# Designing a minibinder against a tail assembly chaperone

The target is a tail assembly chaperone from Micrococcaceae.

Target sequence: MADAIKVTDSTKIPAGAKKPQDRKKKVVVEDGYRVLELRGVELRIREELFDDFELLDELSYVDENPGYSGRLLRRMVGQLKYNELIEKIRDEETGRVSIEAGAQLLADLLEAATPN

Starting binder: SLERARERRAEALMLYLVVYVIFRLGYRIEARKNGDEEGLRIVEGLTFEGLPEVFENVPPRFEPIRESLQPKMDRVRELLEEAEREAA

In silico complex, binder last:
Amino acid sequence: MADAIKVTDSTKIPAGAKKPQDRKKKVVVEDGYRVLELRGVELRIREELFDDFELLDELSYVDENPGYSGRLLRRMVGQLKYNELIEKIRDEETGRVSIEAGAQLLADLLEAATPN
Amino acid sequence: SLERARERRAEALMLYLVVYVIFRLGYRIEARKNGDEEGLRIVEGLTFEGLPEVFENVPPRFEPIRESLQPKMDRVRELLEEAEREAA
């Protein structure tokens, strides 16, 4: 059974050979922005953000504090695009955005914005 | 070179954290949907350092989450291997 990966110690992990080439996806980059579409909204995310200590800090903080998901979303996509995304996931009957819908939005954004 | 090794480790750290956050979010959502109290205990006890063991041993209910994230976890491993070679 594999032990925990130790990122800082460079512990090697046995190759678990699925077909990595078939699952490799590159993020589209234009003029220093990662470009993607989520819930029908076109997003442009500064590529330098993914080398930013503040993003790392907010990512680790949202783990313990789910209520900070909105702040993280706004840092990544900006207020205007955040507002657009929120309206896409708003429940038409209640007029609210469920905690689960917000969490799923963040998860989907992170997955789409990072390479495989 | 040492500079490139540090770059690869930084990339690996960011991506590992992304996987960790997505995994916790998806795991918790799935556990709540199904009233899976053991699943909730597992995710609430999950640590940053403990992710790989939990990730490799998910119950069937959570296999789709693991499958969707496996490519990113594989890339973390690749980046760390590259960093090790660059540091040699």
């Amino acid at each position: 059974m594999a032990d925990a990966i130790k990122v800082t110690d460079s512990t090697k992990i046995p190759a678990g050979a699925k077909k990595p080439q078939d699952r490799k996806k590159k993020v589209v980059v234009e003029d220093g922005y990662r470009v993607l579409e989520l819930r029908g909204v076109e997003l442009r995310i500064r590529e330098e953000l993914f080398d930013d200590f503040e993003l790392l800090d907010e990512l680790s903080y949202v783990d313990e504090n789910p209520g900070y998901s909105g702040r993280l979303l706004r840092r990544m996509v900006g207020q205007l695009k955040y507002n657009e995304l929120i309206e896409k996931i708003r429940d038409e009957e209640t007029g609210r955005v469920s905690i689960e819908a917000g969490a799923q939005l963040l998860a989907d954004l992170l997955e789409a914005a990072t390479p495989n | 070179s040492l500079e490139r090794a540090r770059e690869r480790r930084a990339e690996a750290l960011m991506l590992y954290l992304v996987v960790y956050v997505i995994f916790r979010l998806g795991y918790r959502i799935e556990a709540r949907k199904n009233g899976d109290e053991e699943g909730l205990r597992i995710v609430e006890g999950l640590t940053f350092e403990g992710l790989p063991e939990v990730f490799e041993n998910v119950p069937p209910r959570f296999e789709p989450i693991r499958e969707s994230l496996q490519p990113k976890m594989d890339r973390v491993r690749e980046l760390l291997e590259e960093a090790e070679r660059e540091a040699a």

All structures and binding effects here are computed, and would need experiments to confirm them.

## Step 1: I22T

Binder I22, in helix 1, rests against target A107, L110 and E111. How does predicted affinity change with I22T?

It falls sharply. Of those partners, threonine keeps only A107, and binder V21 also loses target L110. A smaller, polar side chain probably covers this hydrophobic patch poorly. The starting binder remains the running best.

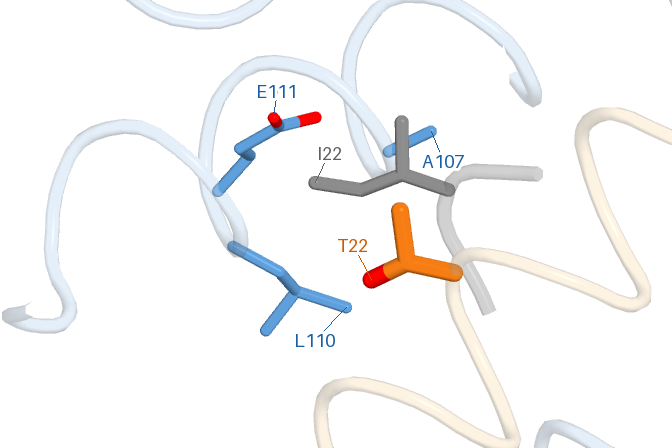
I22T near target A107, L110 and E111, with the old side chain gray, the new one orange and target residues blue. In every panel, a dashed line is a polar contact in that particular model; a bond that most other predictions lack is treated as absent in the text.

## Step 2: K33R

Binder K33, in helix 1, has no lasting target contact. Will the target be bound less tightly after K33R?

No, more tightly, the prediction says. The binder shifts, R33 forms a salt bridge with target E100, and binder I29 meets the same glutamate. Arginine's longer reach probably helps. The swap is kept.

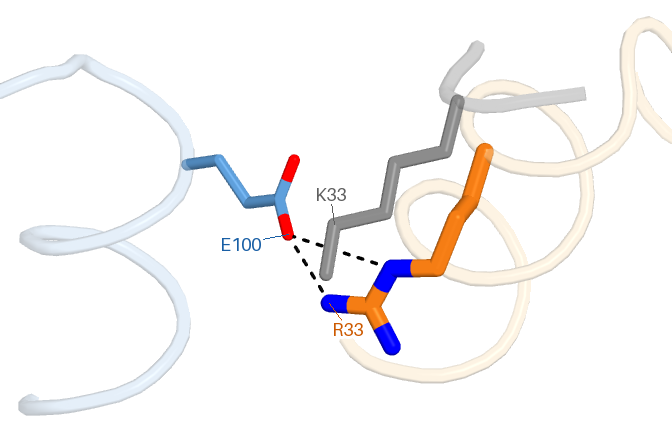
K33R beside target E100.

## Step 3: R28A and I29F

In helix 1, binder R28 grazes target D63, while binder I29 lies against target E100, A103 and Q104. What do R28A and I29F together do to binding?

They severely impair predicted binding and are dropped. The variant cannot be placed reliably on the target, so contacts cannot explain the loss.

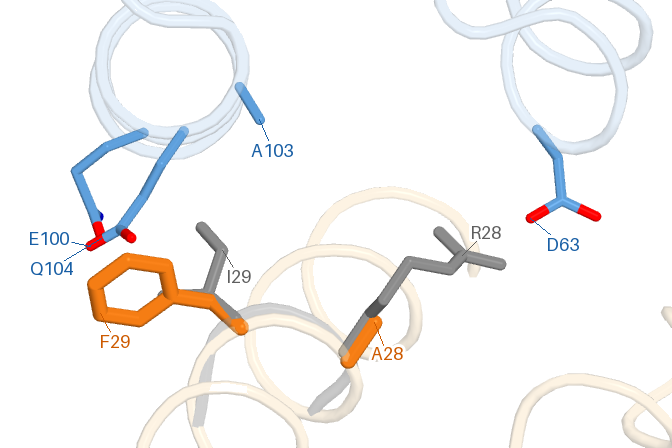
R28A and I29F overlaid on the earlier pose, with target D63, E100, A103 and Q104.

## Step 4: M73W

Binder M73, in helix 4, has no regular partner on the target. Does M73W favour or disfavour binding?

It disfavours modelled binding and is dropped. Tryptophan reaches target V7, but the binder moves, perhaps because accommodating the bulky ring disturbs the wider fit.

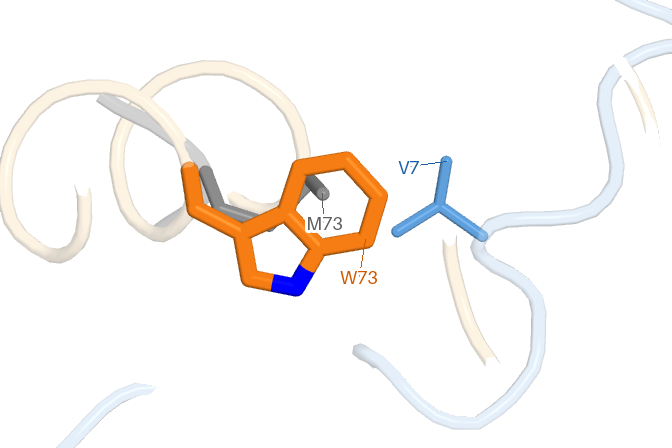
M73W near target V7, with the old binder overlaid on the new pose.

## Step 5: L17A and L69F

Binder L17, in helix 1, nestles against target L56 and L59; binder L69, in helix 4, brushes target E111. What would you expect from L17A with L69F?

Expect much weaker binding. Neither new residue holds a contact, the pose changes, and binder Y20 loses its hydrogen bond to target D63. Removing leucine's hydrophobic packing at 17 is a plausible cause, but the swaps are not tested separately. Both are dropped.

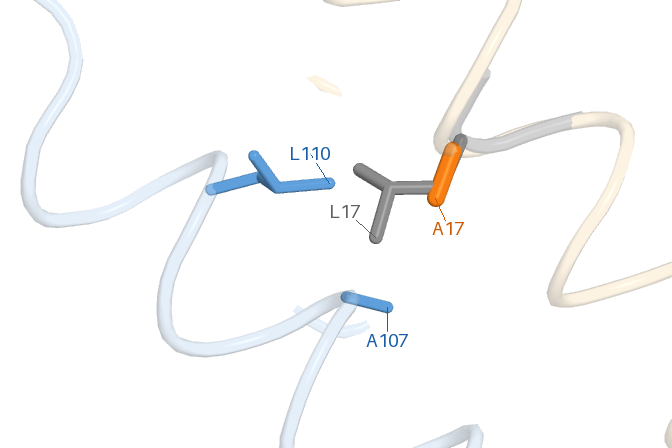
L17A with target A107 and L110, the old binder overlaid on the new pose.

## Step 6: V21L

Binder V21, in helix 1, touches target L59 and L110. Will V21L loosen binding?

Yes, looser binding is predicted. Leucine trades target L110 for D63, and binder L25 and I29 lose packing further along the helix. The larger side chain may not fit this space, and valine stays.

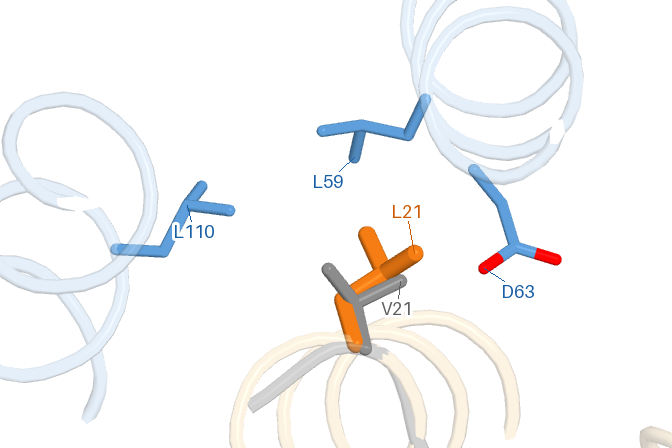
V21L among target L59, D63 and L110, with the old binder overlaid on the new pose.

## Step 7: G26K

Binder G26, in helix 1, makes no consistent target contact. What does G26K do to binding?

It enhances predicted binding. Lysine lies across target A107 and forms a salt bridge with E111, while binder L25 gains target A103. Charge pairing probably helps, and replacing glycine may steady the helix. G26K joins K33R in the running best.

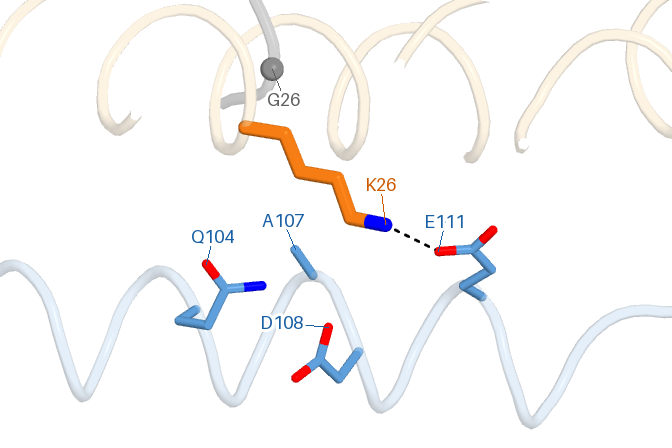
G26K with target Q104, A107, D108 and E111.

## Step 8: R77E

Binder R77, in helix 4, hydrogen-bonds to the backbone of target S10 and I13 and touches I13 and A15. Does R77E favour or disfavour binding?

It does neither appreciably, by prediction. Those contacts vanish, but in the shifted pose binder R28 and E78 form salt bridges with target D63 and K24 respectively, possibly compensating. The running best keeps R77.

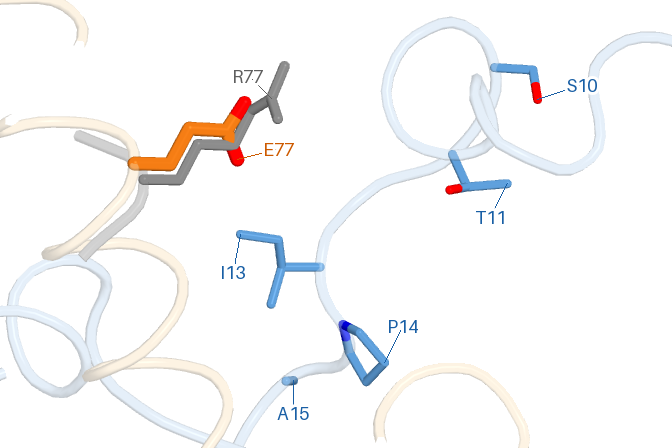
R77E near target S10, T11, I13, P14 and A15.

## Step 9: I29F

Binder I29 still meets target E100, A103 and Q104. What happens to predicted affinity with I29F alone?

It falls, so isoleucine stays. The ring exchanges target Q104 for I99, while binder V21 and L25 lose packing, suggesting that its bulk pries the helix away. The steeper fall in step 3 hints that R28A added harm, although that design lacked K26.

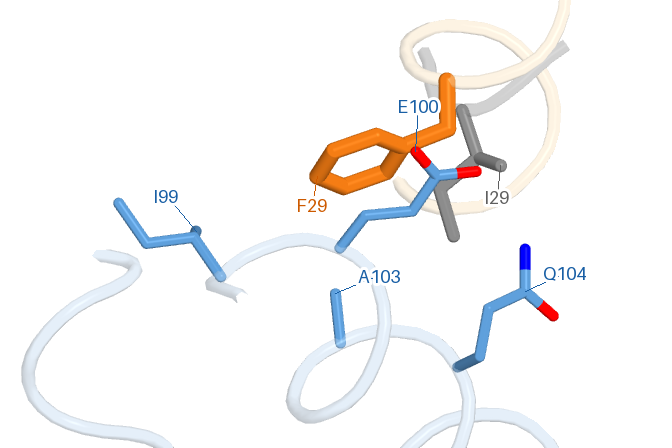
I29F with target I99, E100, A103 and Q104.

## Step 10: V18M and F48L

Binder V18, in helix 1, contacts target L110 and T114; binder F48, in helix 3, contacts target A4 and V7. What would you expect from V18M with F48L?

Expect weaker binding. Methionine meets target F50, L59 and T114, and leucine meets target D3. Binder L13, M14 and L17 lose packing, possibly through crowding along helix 1. Neither swap is kept.

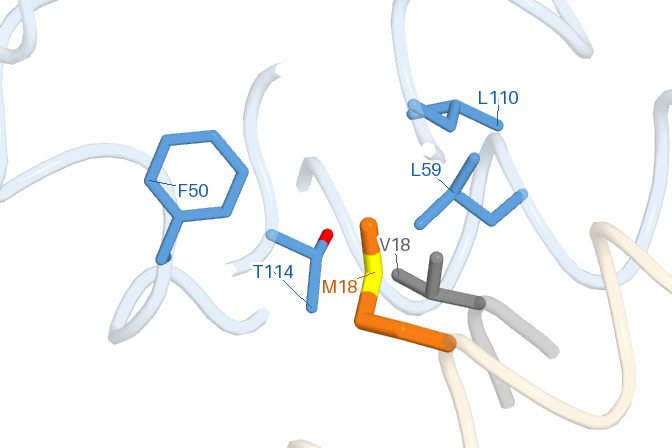
V18M among target F50, L59, L110 and T114.

## Step 11: F48L

Binder F48 again starts against target A4 and V7. Will the target be held less tightly after F48L alone?

No, about equally tightly in the model. Leucine only skims target D3 and A4, so the ring's contacts seem dispensable. This points to V18M as the likelier problem in step 10. The running best is unchanged.

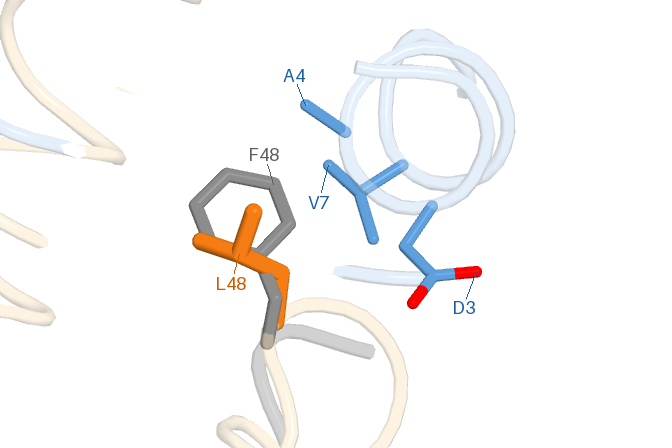
F48L near target D3, A4 and V7.

## Step 12: L13F and Y20R

In helix 1, binder L13 touches target L56, and binder Y20 hydrogen-bonds to target D63. What do L13F and Y20R do to binding?

They enhance computed binding. Phenylalanine retains target L56, and arginine forms a salt bridge with D63. As the pose adjusts, binder R24 gains a hydrogen bond to that aspartate's backbone. Charge pairing, a broader hydrophobic surface or both could be responsible. Both swaps carry forward.

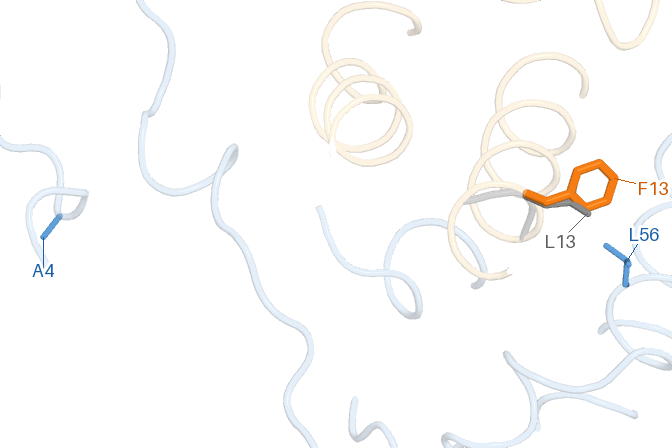
L13F beside target A4 and L56.

## Step 13: L17I and R75Q

Binder L17 sits against target L56 and L59, and binder R75, in helix 4, against target N116. Does L17I with R75Q favour or disfavour binding?

The pair disfavours predicted binding and is dropped. Both positions keep their partners, but the binder shifts and its S68 loses a hydrogen bond to target E111. Altered branching or lost charge might matter; the contacts do not settle which.

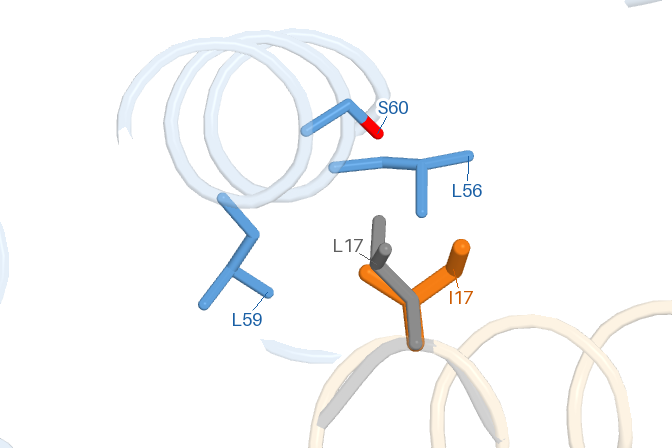
L17I near target L56, L59 and S60, with the old binder overlaid on the new pose.

## Step 14: L69D and P71A

In helix 4, binder L69 lightly contacts target E111, and binder P71 rests on target N116. How does predicted affinity respond to L69D with P71A?

It falls steeply, and both are discarded. The pose moves, alanine touches target R23 and N116, and aspartate sits near the negative target E111. Repulsion is a likely contributor, though P71A may share the blame.

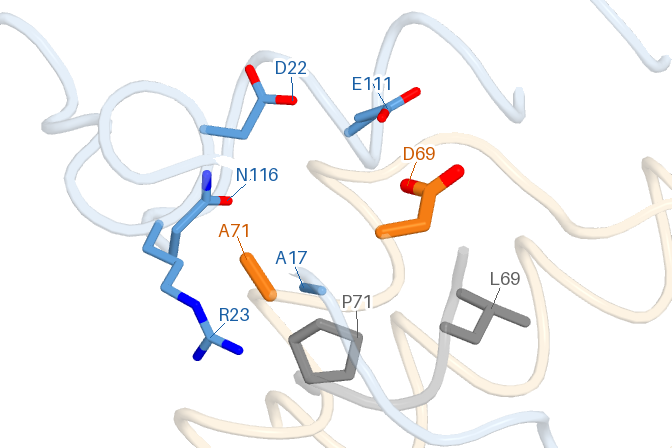
L69D and P71A with target A17, D22, R23, E111 and N116.

## Step 15: V18P

Binder V18 now touches target L59 and T114. What would you expect from V18P?

Expect far weaker binding. Proline meets target F50 and T114, while binder M14, R20 and L25 lose packing. Lacking a backbone amide hydrogen, proline probably distorts helix 1. Valine stays.

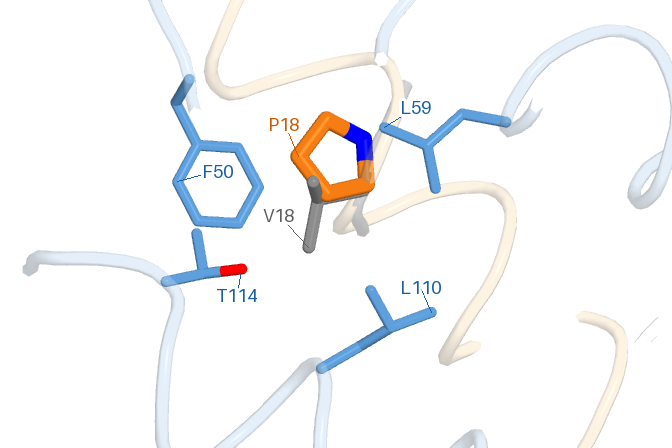
V18P among target F50, L59, L110 and T114.

## Step 16: I22L

Binder I22 now lies against target L110 and E111. Will binding be less tight after I22L?

Yes, it is predicted to be less tight, so the swap is dropped. Leucine adds target A107, but binder K26 loses that contact and binder S68 loses its hydrogen bond to target E111. Together with step 1, this suggests that shape matters here as well as hydrophobicity.

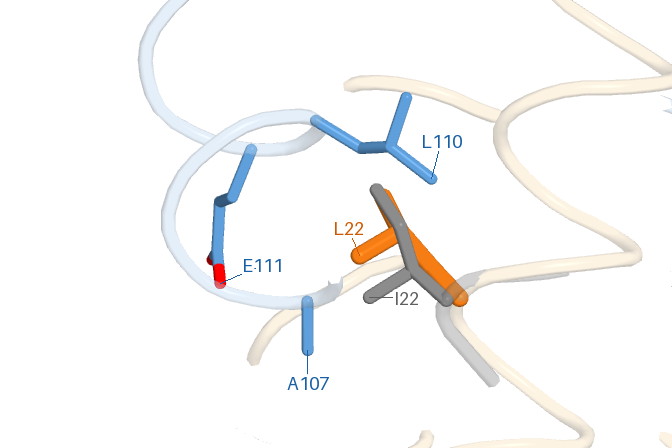
I22L near target A107, L110 and E111.

## What this target wants

The overall best design carries L13F, Y20R, G26K and K33R, and is predicted to bind far better than the starting binder.

Final binder: SLERARERRAEAFMLYLVVRVIFRLKYRIEARRNGDEEGLRIVEGLTFEGLPEVFENVPPRFEPIRESLQPKMDRVRELLEEAEREAA

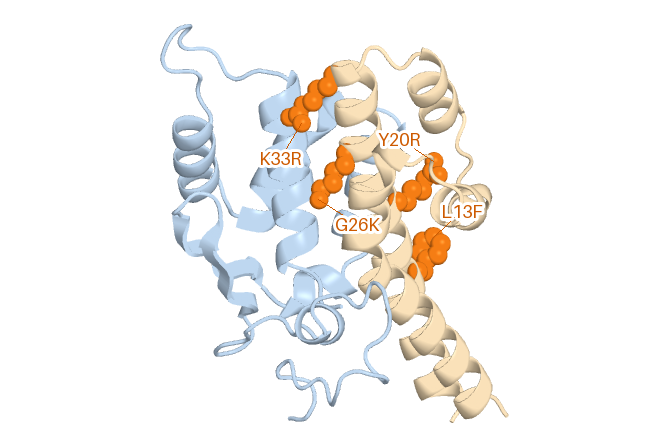
The final complex, with the target pale blue, the binder pale orange and the changed side chains as orange spheres.

The predictions favour a closely fitted hydrophobic face on helix 1. Binder F13, M14, L17 and V18 cover the patch around target L56 and L59, while binder V21, I22, L25 and I29 follow the target helix bearing A103, A107 and L110. Valine at binder positions 18 and 21 and isoleucine at 22 and 29 fare better than the alternatives tried.

Around that face, they favour long, positive side chains: binder R20 and R24 opposite target D63, binder K26 opposite target E111, and binder R33 opposite target E100. In helix 4, binder S68 and K72 add hydrogen bonds near the target's C-terminus, though neither is varied.

They disfavour proline within helix 1, a small polar residue at binder position 22, and extra bulk at 21, 29 or 73. Paired swaps also caution, less conclusively, against shortening binder L17 or placing an acid beside target E111.